User: What is the target, and where does the binder sit?

Advisor: It is a DSBA-like thioredoxin domain-containing protein from Streptomyces. The binder, a nanobody, is modelled against a site made of loops and neighbouring helices. All structures and outcomes here are computed predictions, plausible but untested.

User: Here are the sequences, numbered sequentially rather than by an antibody scheme.

Target: MQRQLVTYAFDAYCGWCYGFGPTVRAFAETNADRIEVRVLSGGLFTGPRAKPVGEYPYIPQADARIGELTGAVFGEGYAKAFAEGTAVLDSADAATALAALTRQAPERALEFAGALQRAWYVDGRSLSDPATLHAVAAGQGGIDPDAVLAAYADPGTRRAAREEFREVRRLGVESFPSLLLHTPDGVRRLGGPMTTAQELTHAIGAR

Starting binder: QVQLQESGGGLVQPGGSLRLSCAASGTIISDYGMGWYRQAPGKERELVASIINYGIPWYAESVEGRFTISRDNVKNTLYLQMNSLKPEDTAMYYCRDFFSDSWGQGTQVTVSS

This is the structural model for those sequences.
């Protein structure tokens, strides 16, 4: 029997996804022998929603709540970027950046997602800036930053990232983050942003 | 513990309008998301519209352009404005809080001439 497929639907600009990162990584590590985690970007800020961060007045309140409930750290660089208010939240750019990284090492997708999220939520670096992607790639062991930037520039990478948005909608995802277990009978939701790694492990069943 | 109470359903002619309300009480994490679902007789419950992270709305293709979801965080009330109603919109409409996975009891919408 092959490992069961679990889809993690998220967005790099989603604060609840940032707060859930440690949990989903622990869940994937604990169950690596029996699950395969596929990471899909959901496209939270696409088209007309790709606006400067300063045009989203509810973000500071949401971030405070997320930090309180999850322990997630929102860094000084992020606070400065938000105060300036000009960085455009573009989920297509962020998803393309993640796809460029995962082309180099598909099995490290959760690790790369975390690194991109920290670049924004700790350091306040735009995920639309190729310099951000270069720096993230350089910080990963065994990853060639020039190869990542070449992949980012390849229009096929952007097309693949946008196809992930369509797949997330096809899967019926209601909000981010979502974990979905694929079974012969269909797709079943495992939990949401406050579900613990132990609860997720229980939900996939006994070994 | 979250409790949800829908209201505003009724009988309306094709092309008409209704506004559904969902009053929420208890501990609410509105910044994760809430949504409206519907279930026609013999059909499965389907997501119609939601407001998720940071107030971002989403709509099923069948209702986009006709329905508008909104939320009043002071009143803790989720709304669904339904315009240009069609017989195919006839269903029991349910409110759901995604964080607590709580559901309301539903309000009936019937579109008939």
């Amino acid at each position: 029997m092959q490992r069961q497929l679990v889809t993690y639907a998220f967005d790099a600009y989603c604060g609840w996804c940032y707060g859930f990162g440690p949990t989903v990584r622990a869940f994937a590590e604990t169950n690596a022998d029996r699950i395969e985690v596929r990471v899909l970007s959901g496209g939270l800020f696409t088209g007309p929603r790709a606006k400067p961060v300063g045009e989203y007045p509810y973000i500071p309140q949401a971030d405070a709540r997320i930090g309180e409930l999850t322990g997630a750290v929102f860094g000084e660089g992020y606070a400065k970027a938000f105060a300036e208010g000009t960085a455009v939240l573009d989920s297509a750019d962020a998803a393309t950046a993640l796809a460029a990284l995962t082309r180099q090492a598909p099995e490290r997708a959760l690790e790369f997602a975390g690194a991109l999220q920290r670049a924004w939520y700790v350091d306040g670096r735009s995920l639309s800036d190729p310099a951000t992607l270069h720096a993230v790639a350089a910080g990963q062991g065994g990853i060639d930053p020039d190869a990542v930037l070449a992949a980012y520039a390849d229009p096929g990478t952007r097309r693949a990232a946008r196809e992930e948005f369509r797949e997330v909608r096809r899967l019926g995802v209601e909000s981010f983050p979502s974990l979905l277990l694929h079974t012969p009978d269909g797709v079943r939701r495992l939990g949401g942003p406050m579900t613990t790694a132990q609860e997720l492990t229980h939900a996939i069943g006994a070994r | 513990q979250v409790q949800l109470q829908e209201s505003g359903g009724g009988l309306v002619q094709p092309g008409g309008s209704l506004r559904l309300s969902c009053a929420a009480s208890g501990t609410i994490i509105s910044d994760y998301g809430m949504g409206w679902y519907r279930q026609a007789p013999g059909k499965e419950r389907e997501l119609v519209a939601s407001i998720i992270n940071y107030g971002i709305p989403w709509y099923a293709e069948s209702v986009e352009g006709r329905f508008t979801i909104s939320r009043d965080n002071v009143k803790n009330t989720l709304y669904l404005q339904m315009n240009s109603l069609k017989p195919e919109d006839t269903a029991m409409y349910y409110c759901r809080d995604f964080f607590s996975d709580s559901w309301g009891q539903g309000t009936q919408v019937t579109v008939s001439s």

The binder's Asp31 rests against target Ala62, and its Ile52 against target Leu44 and Ser175. Which is predicted to bind more tightly, the D31A, I52G variant or the start?

Advisor: The start, by far. The variant has no reliable pose. Glycine probably removes useful packing, though either swap could be responsible.

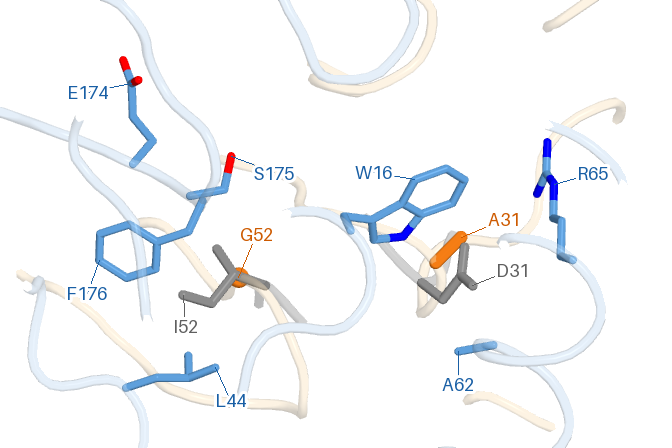
D31A and I52G near target Leu44, Ala62 and Ser175, with old side chains gray, new ones orange and target residues blue. Dashes in these pictures mark polar contacts in a single prediction; the text goes by what most predictions agree on, which may be fewer bonds.

User: Would Y32S with F98Y hurt predicted binding? Binder Tyr32 lies against target Trp16, Ser175, Phe176 and Pro193, hydrogen-bonding to Ser175 and the Pro177 backbone. Binder Phe98 touches target Glu174.

Advisor: Yes, it's predicted to hurt. Tyr98 meets target Ser175, but Ser32 keeps no lasting contact, probably being too short to replace the ring.

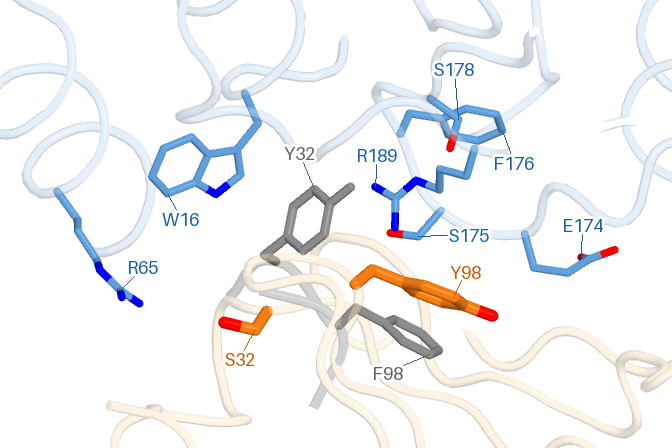
Y32S and F98Y with target Trp16, Glu174, Ser175 and Phe176.

User: Binder Phe99, in CDR3, contacts target Trp16, Pro193 and Met194. Does F99A weaken modelled binding?

Advisor: No, it is predicted to strengthen it, and this becomes the running best. Ala99 makes no stable contact, but binder Tyr54 gains hydrogen bonds to target Asp63 and Tyr121, and binder Tyr32 settles against Pro177. The bulky ring may have kept the other loops from seating.

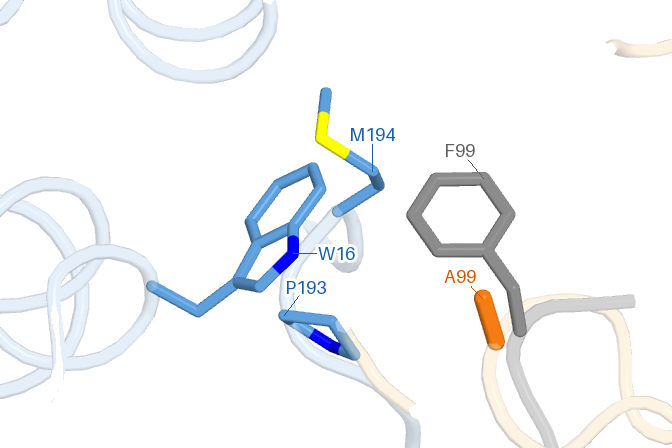
F99A beside target Trp16, Pro193 and Met194.

User: Besides those bonds, binder Tyr54 bonds to the target's Gly15 backbone and nestles against Phe45, Ile59 and Ala62. Does Y54S strengthen the predicted hold?

Advisor: No, predicted binding gets far weaker, with no dependable pose. Serine keeps a hydroxyl but presumably can neither fill the pocket nor reach those polar partners.

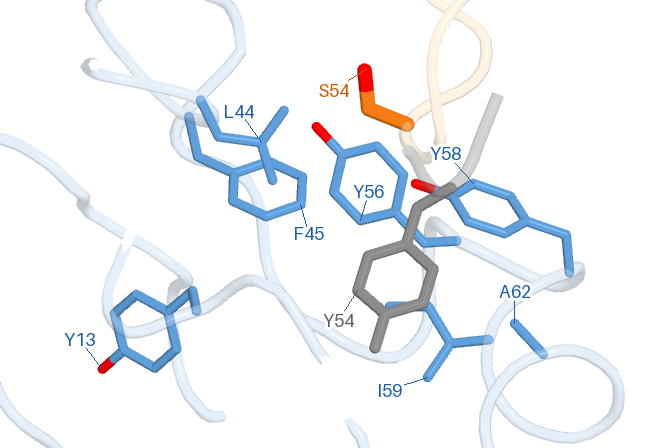
Y54S among target Phe45, Ile59 and Ala62.

User: Binder Ser30 has no regular partner, while binder Asn53 touches target Leu44 and bonds to Ser175 and the Phe176 backbone. Tell me whether S30D with N53F looks better or worse than the running best.

Advisor: Worse, in the prediction. Asp30 only grazes target Arg65. Phe53 contacts target Cys14, Trp16, Leu44 and Phe176 but loses asparagine's hydrogen bonds, and binder Tyr54 loses those to Asp63 and Tyr121. The added packing may not repay that.

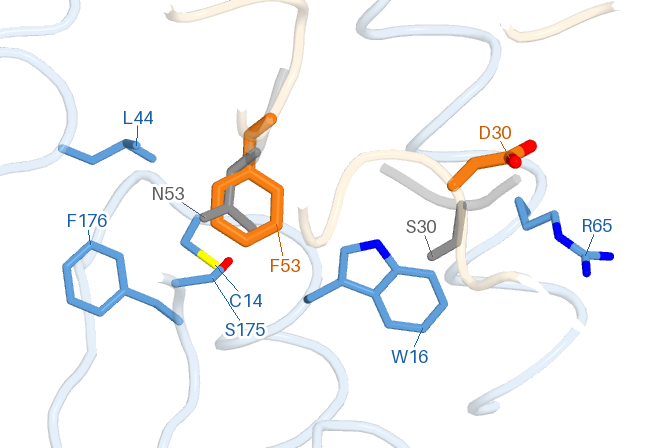
N53F and S30D with target Cys14, Trp16, Leu44, Arg65 and Phe176.

User: Is the Y54F, F98L variant a stronger binder in the model? It changes binder Tyr54, in its pocket, and Phe98, against target Glu174.

Advisor: No, it's predicted to be much weaker. Both replacements keep their packing, but Phe54 makes no hydrogen bonds to target Gly15, Asp63 or Tyr121. The missing hydroxyl is the likelier cause, though it isn't isolated.

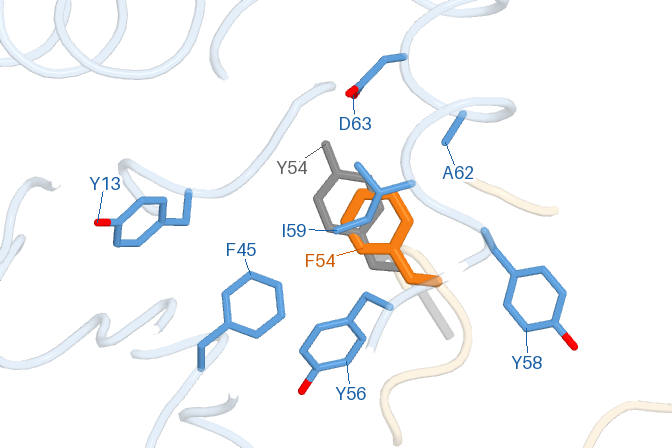
Y54F among target Phe45, Ile59, Ala62 and Asp63.

User: F98I alone replaces that binder ring on target Glu174. Which should bind more tightly, this variant or the running best?

Advisor: Neither; the predictions look equivalent, so the swap isn't kept. Ile98 still touches Glu174 and adds a backbone hydrogen bond to target Arg189. A ring seems unnecessary here.

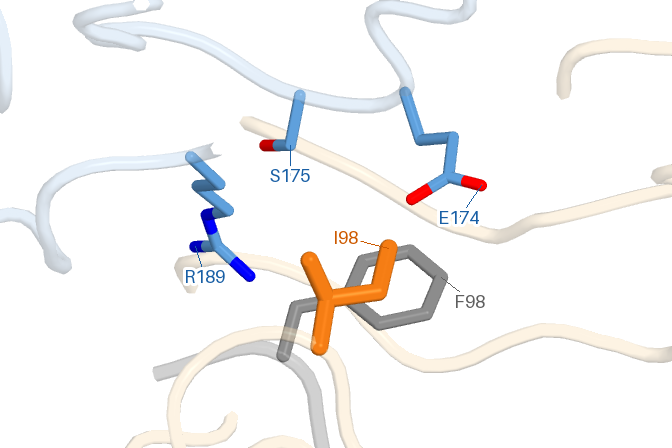
F98I near target Glu174, Ser175 and Arg189.

User: Binder Asp31 now touches target Trp16 and Ala62, and Ile52 touches target Leu44 and Ser175. Would D31L with I52L hurt predicted binding?

Advisor: Yes, it's predicted to hurt badly. Leu31 trades target Trp16 for Gln61, Leu52 loses target Leu44, and binder Tyr54 loses its bonds to Asp63 and Tyr121. Leucine's different branching may fit poorly at 52, but the swaps can't be separated.

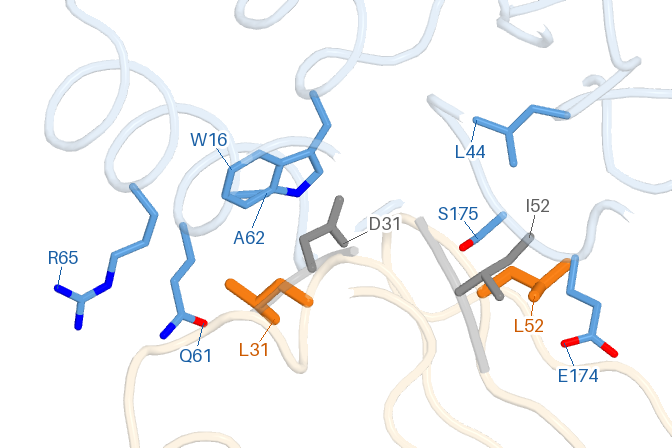
D31L and I52L with target Trp16, Leu44, Gln61, Ala62 and Ser175.

User: Does Y32H weaken modelled binding? Binder Tyr32 spans target Trp16, Ser175, Phe176, Pro177 and Pro193, bonding to Ser175 and the Pro177 backbone.

Advisor: Yes, the predicted loss is large, and no trustworthy pose emerges. Histidine is shorter and more polar, so it probably can't reproduce tyrosine's packing and reach.

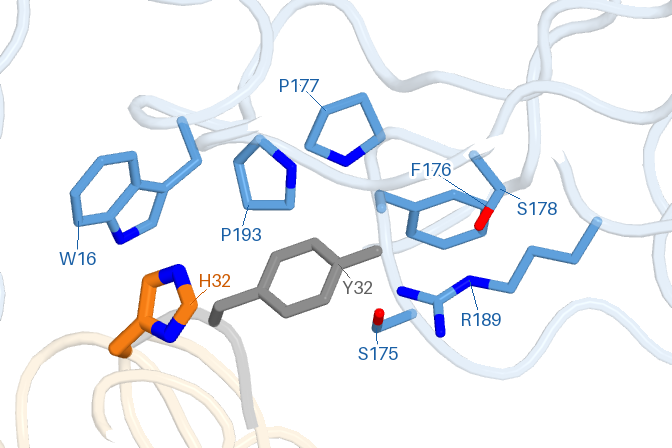
Y32H beside target Trp16, Phe176, Pro177 and Pro193.

User: Y32F with Y54S changes both binder tyrosines, one by target Pro177 and the other by Phe45. Does that strengthen the predicted hold?

Advisor: No, predicted binding gets far weaker, and the pose is uncertain. Y54S does this alone, so the variant can't show whether Tyr32 needs its hydroxyl.

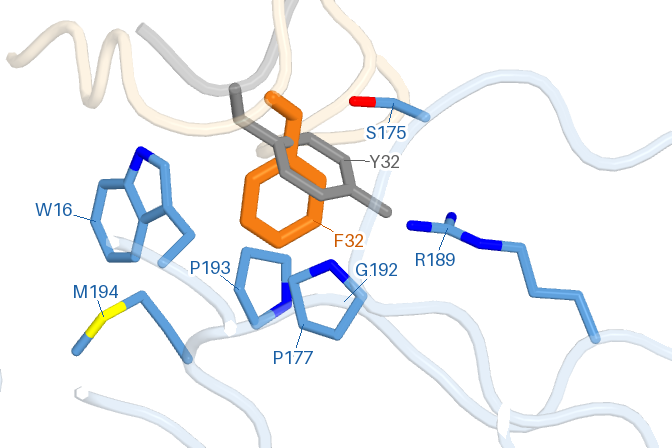
Y32F, with the variant laid onto the earlier pose, near target Trp16, Pro177 and Pro193.

User: Binder Arg96 forms a salt bridge with target Glu174 but sits near target Arg189, and binder Phe98 leans on Glu174. Tell me whether R96N with F98H looks better or worse than the running best.

Advisor: Better, in the prediction, and both swaps carry forward. Asn96 has no steady partner. His98 touches target Glu174, hydrogen-bonds to Ser175 and bonds through its backbone to Arg189. Binder Ser30 also gains bonds to target Trp16 and Arg65. Relieved repulsion and a polar ring on a polar surface may together outweigh the lost salt bridge.

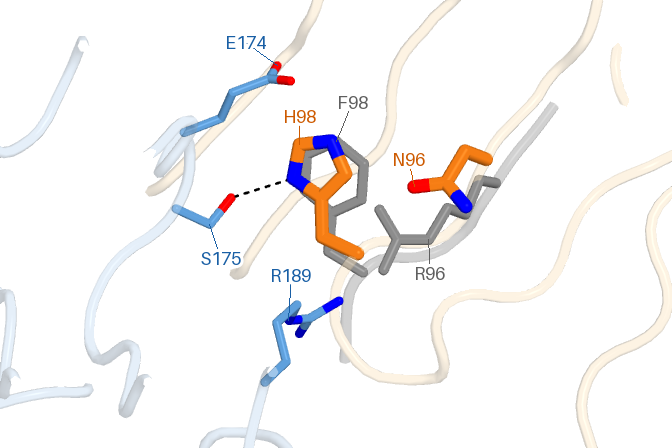
F98H and R96N with target Glu174, Ser175 and Arg189.

User: Binder Gly33 just brushes target Ser175, and Gly55 brushes target Tyr58. Is the G33A, G55D variant predicted to be a stronger binder?

Advisor: No, it's predicted to be much weaker. Both contacts stay marginal, while binder Ser30 loses its bonds and Ile29 leaves target Pro193. Contacts at the swapped positions don't explain this; the loops may need glycine's backbone freedom.

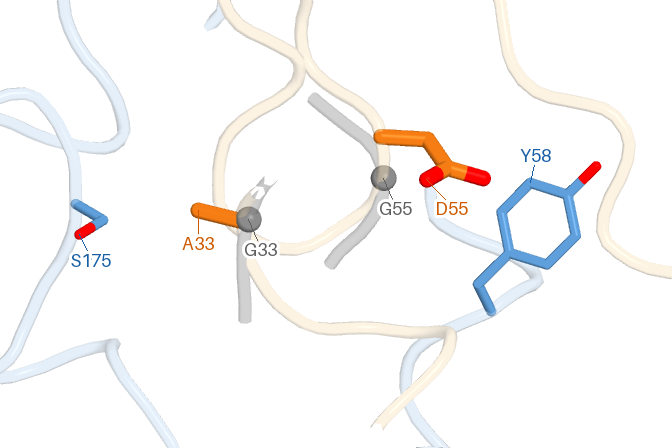
G33A and G55D near target Ser175 and Tyr58.

User: Binder Ile56 covers target Leu44, Phe45 and Arg49, and binder Trp58 also touches Arg49. Which should bind more tightly, the I56L, W58R variant or the running best?

Advisor: The variant is predicted to, and becomes the running best. Leu56 keeps the same partners, and binder Pro57 gains a backbone bond to target Arg49. Binder Tyr54 gains packing on target Leu44 but loses its Tyr121 bond. Arg58 sits near target Arg169, an unfavorable pairing, so the benefit may come from CDR2 reseating.

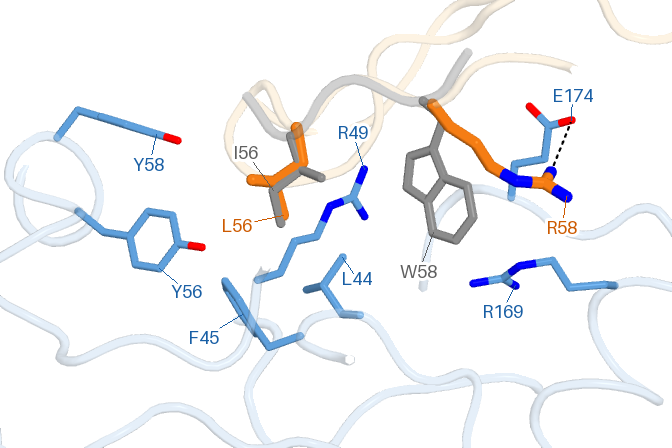
I56L and W58R with target Leu44, Phe45, Arg49 and Arg169.

User: Would Y54S with D101L hurt predicted binding? Binder Tyr54 still bonds to target Gly15 and Asp63 in its pocket, and Asp101 rests against target Arg189.

Advisor: Yes, it's predicted to hurt severely, leaving no credible pose. Losing Tyr54 probably suffices, so D101L can't be judged.

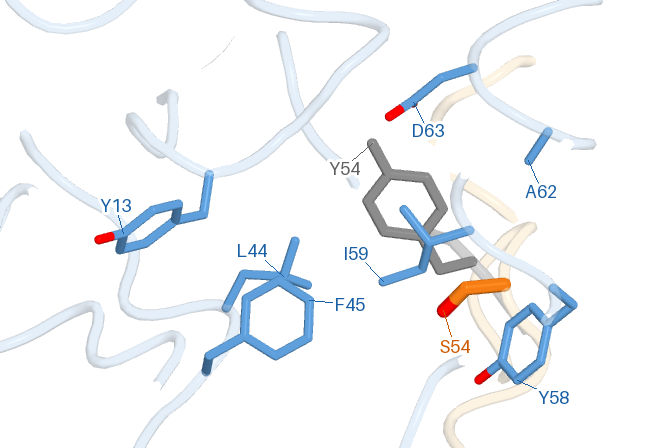
Y54S, with the variant laid onto the earlier pose, among target Phe45, Ile59, Ala62 and Asp63.

User: Binder Asp31 touches target Ala62 and bonds through its backbone to Trp16, while Tyr32 bonds to the target's Pro177 backbone. Does D31Y with Y32W weaken modelled binding?

Advisor: Yes, the predicted loss is large. Tyr31 contacts target Tyr58 and Ala62, and Trp32 packs broadly but bonds to the Phe176 backbone instead. Binder residues 30 and 31 lose their backbone bonds to Trp16, and Tyr54 its bond to Asp63. The extra bulk may displace the loops.

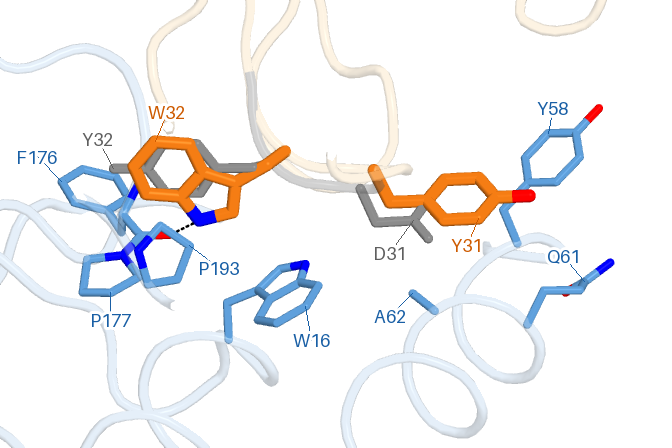
Y32W and D31Y with target Trp16, Tyr58, Ala62, Phe176 and Pro177.

User: Binder Ile52 now touches target Leu44 and Glu174, and Leu56 covers target Leu44, Phe45 and Arg49. Does I52L with L56R strengthen the predicted hold?

Advisor: No, predicted binding gets far weaker. The pose shifts, Leu52 again loses target Leu44, Arg56 finds no lasting partner, and binder Ile29 leaves target Trp16, Pro193 and Met194. Arginine probably suits this greasy patch beside Arg49 poorly, though I52L may contribute.

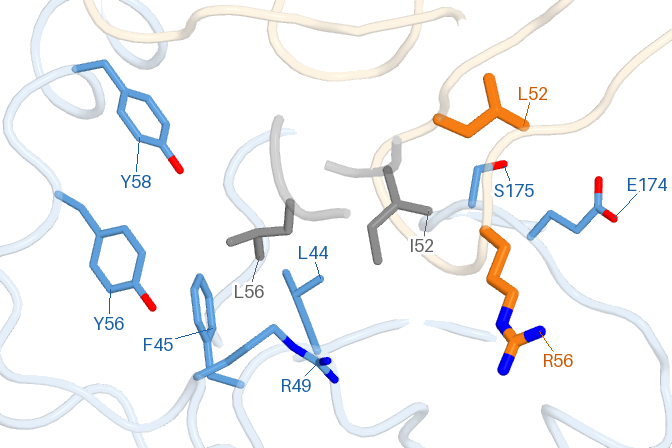
I52L and L56R with target Leu44, Phe45, Arg49 and Glu174.

User: Which design is best overall?

Advisor: The one carrying I56L, W58R, R96N, F98H and F99A. It has a confidently modelled interface and is predicted to bind far better than the start.

Final binder: QVQLQESGGGLVQPGGSLRLSCAASGTIISDYGMGWYRQAPGKERELVASIINYGLPRYAESVEGRFTISRDNVKNTLYLQMNSLKPEDTAMYYCNDHASDSWGQGTQVTVSS

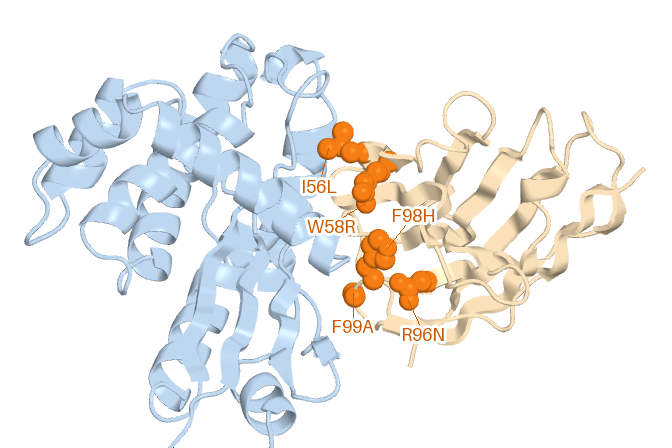
The final complex, target pale blue and binder pale orange, with side chains that differ from the start as orange spheres.

User: What does this target want from a binder?

Advisor: The predictions favor tyrosines at binder positions 32 and 54, each combining packing with hydrogen bonding: Tyr32 by target Trp16 and Pro177, and Tyr54 by Phe45, Ile59 and Asp63. They favor a small residue at 99. From paired swaps, less certainly, they favor Ile52 and an aliphatic residue at 56 over target Leu44, Asn53 bonding to the target backbone, and neutral Asn96 with polar His98 near target Glu174 and Arg189.

They argue against replacing either tyrosine and, more tentatively, against bulk at binder position 31, arginine at 56, and side chains at Gly33 and Gly55.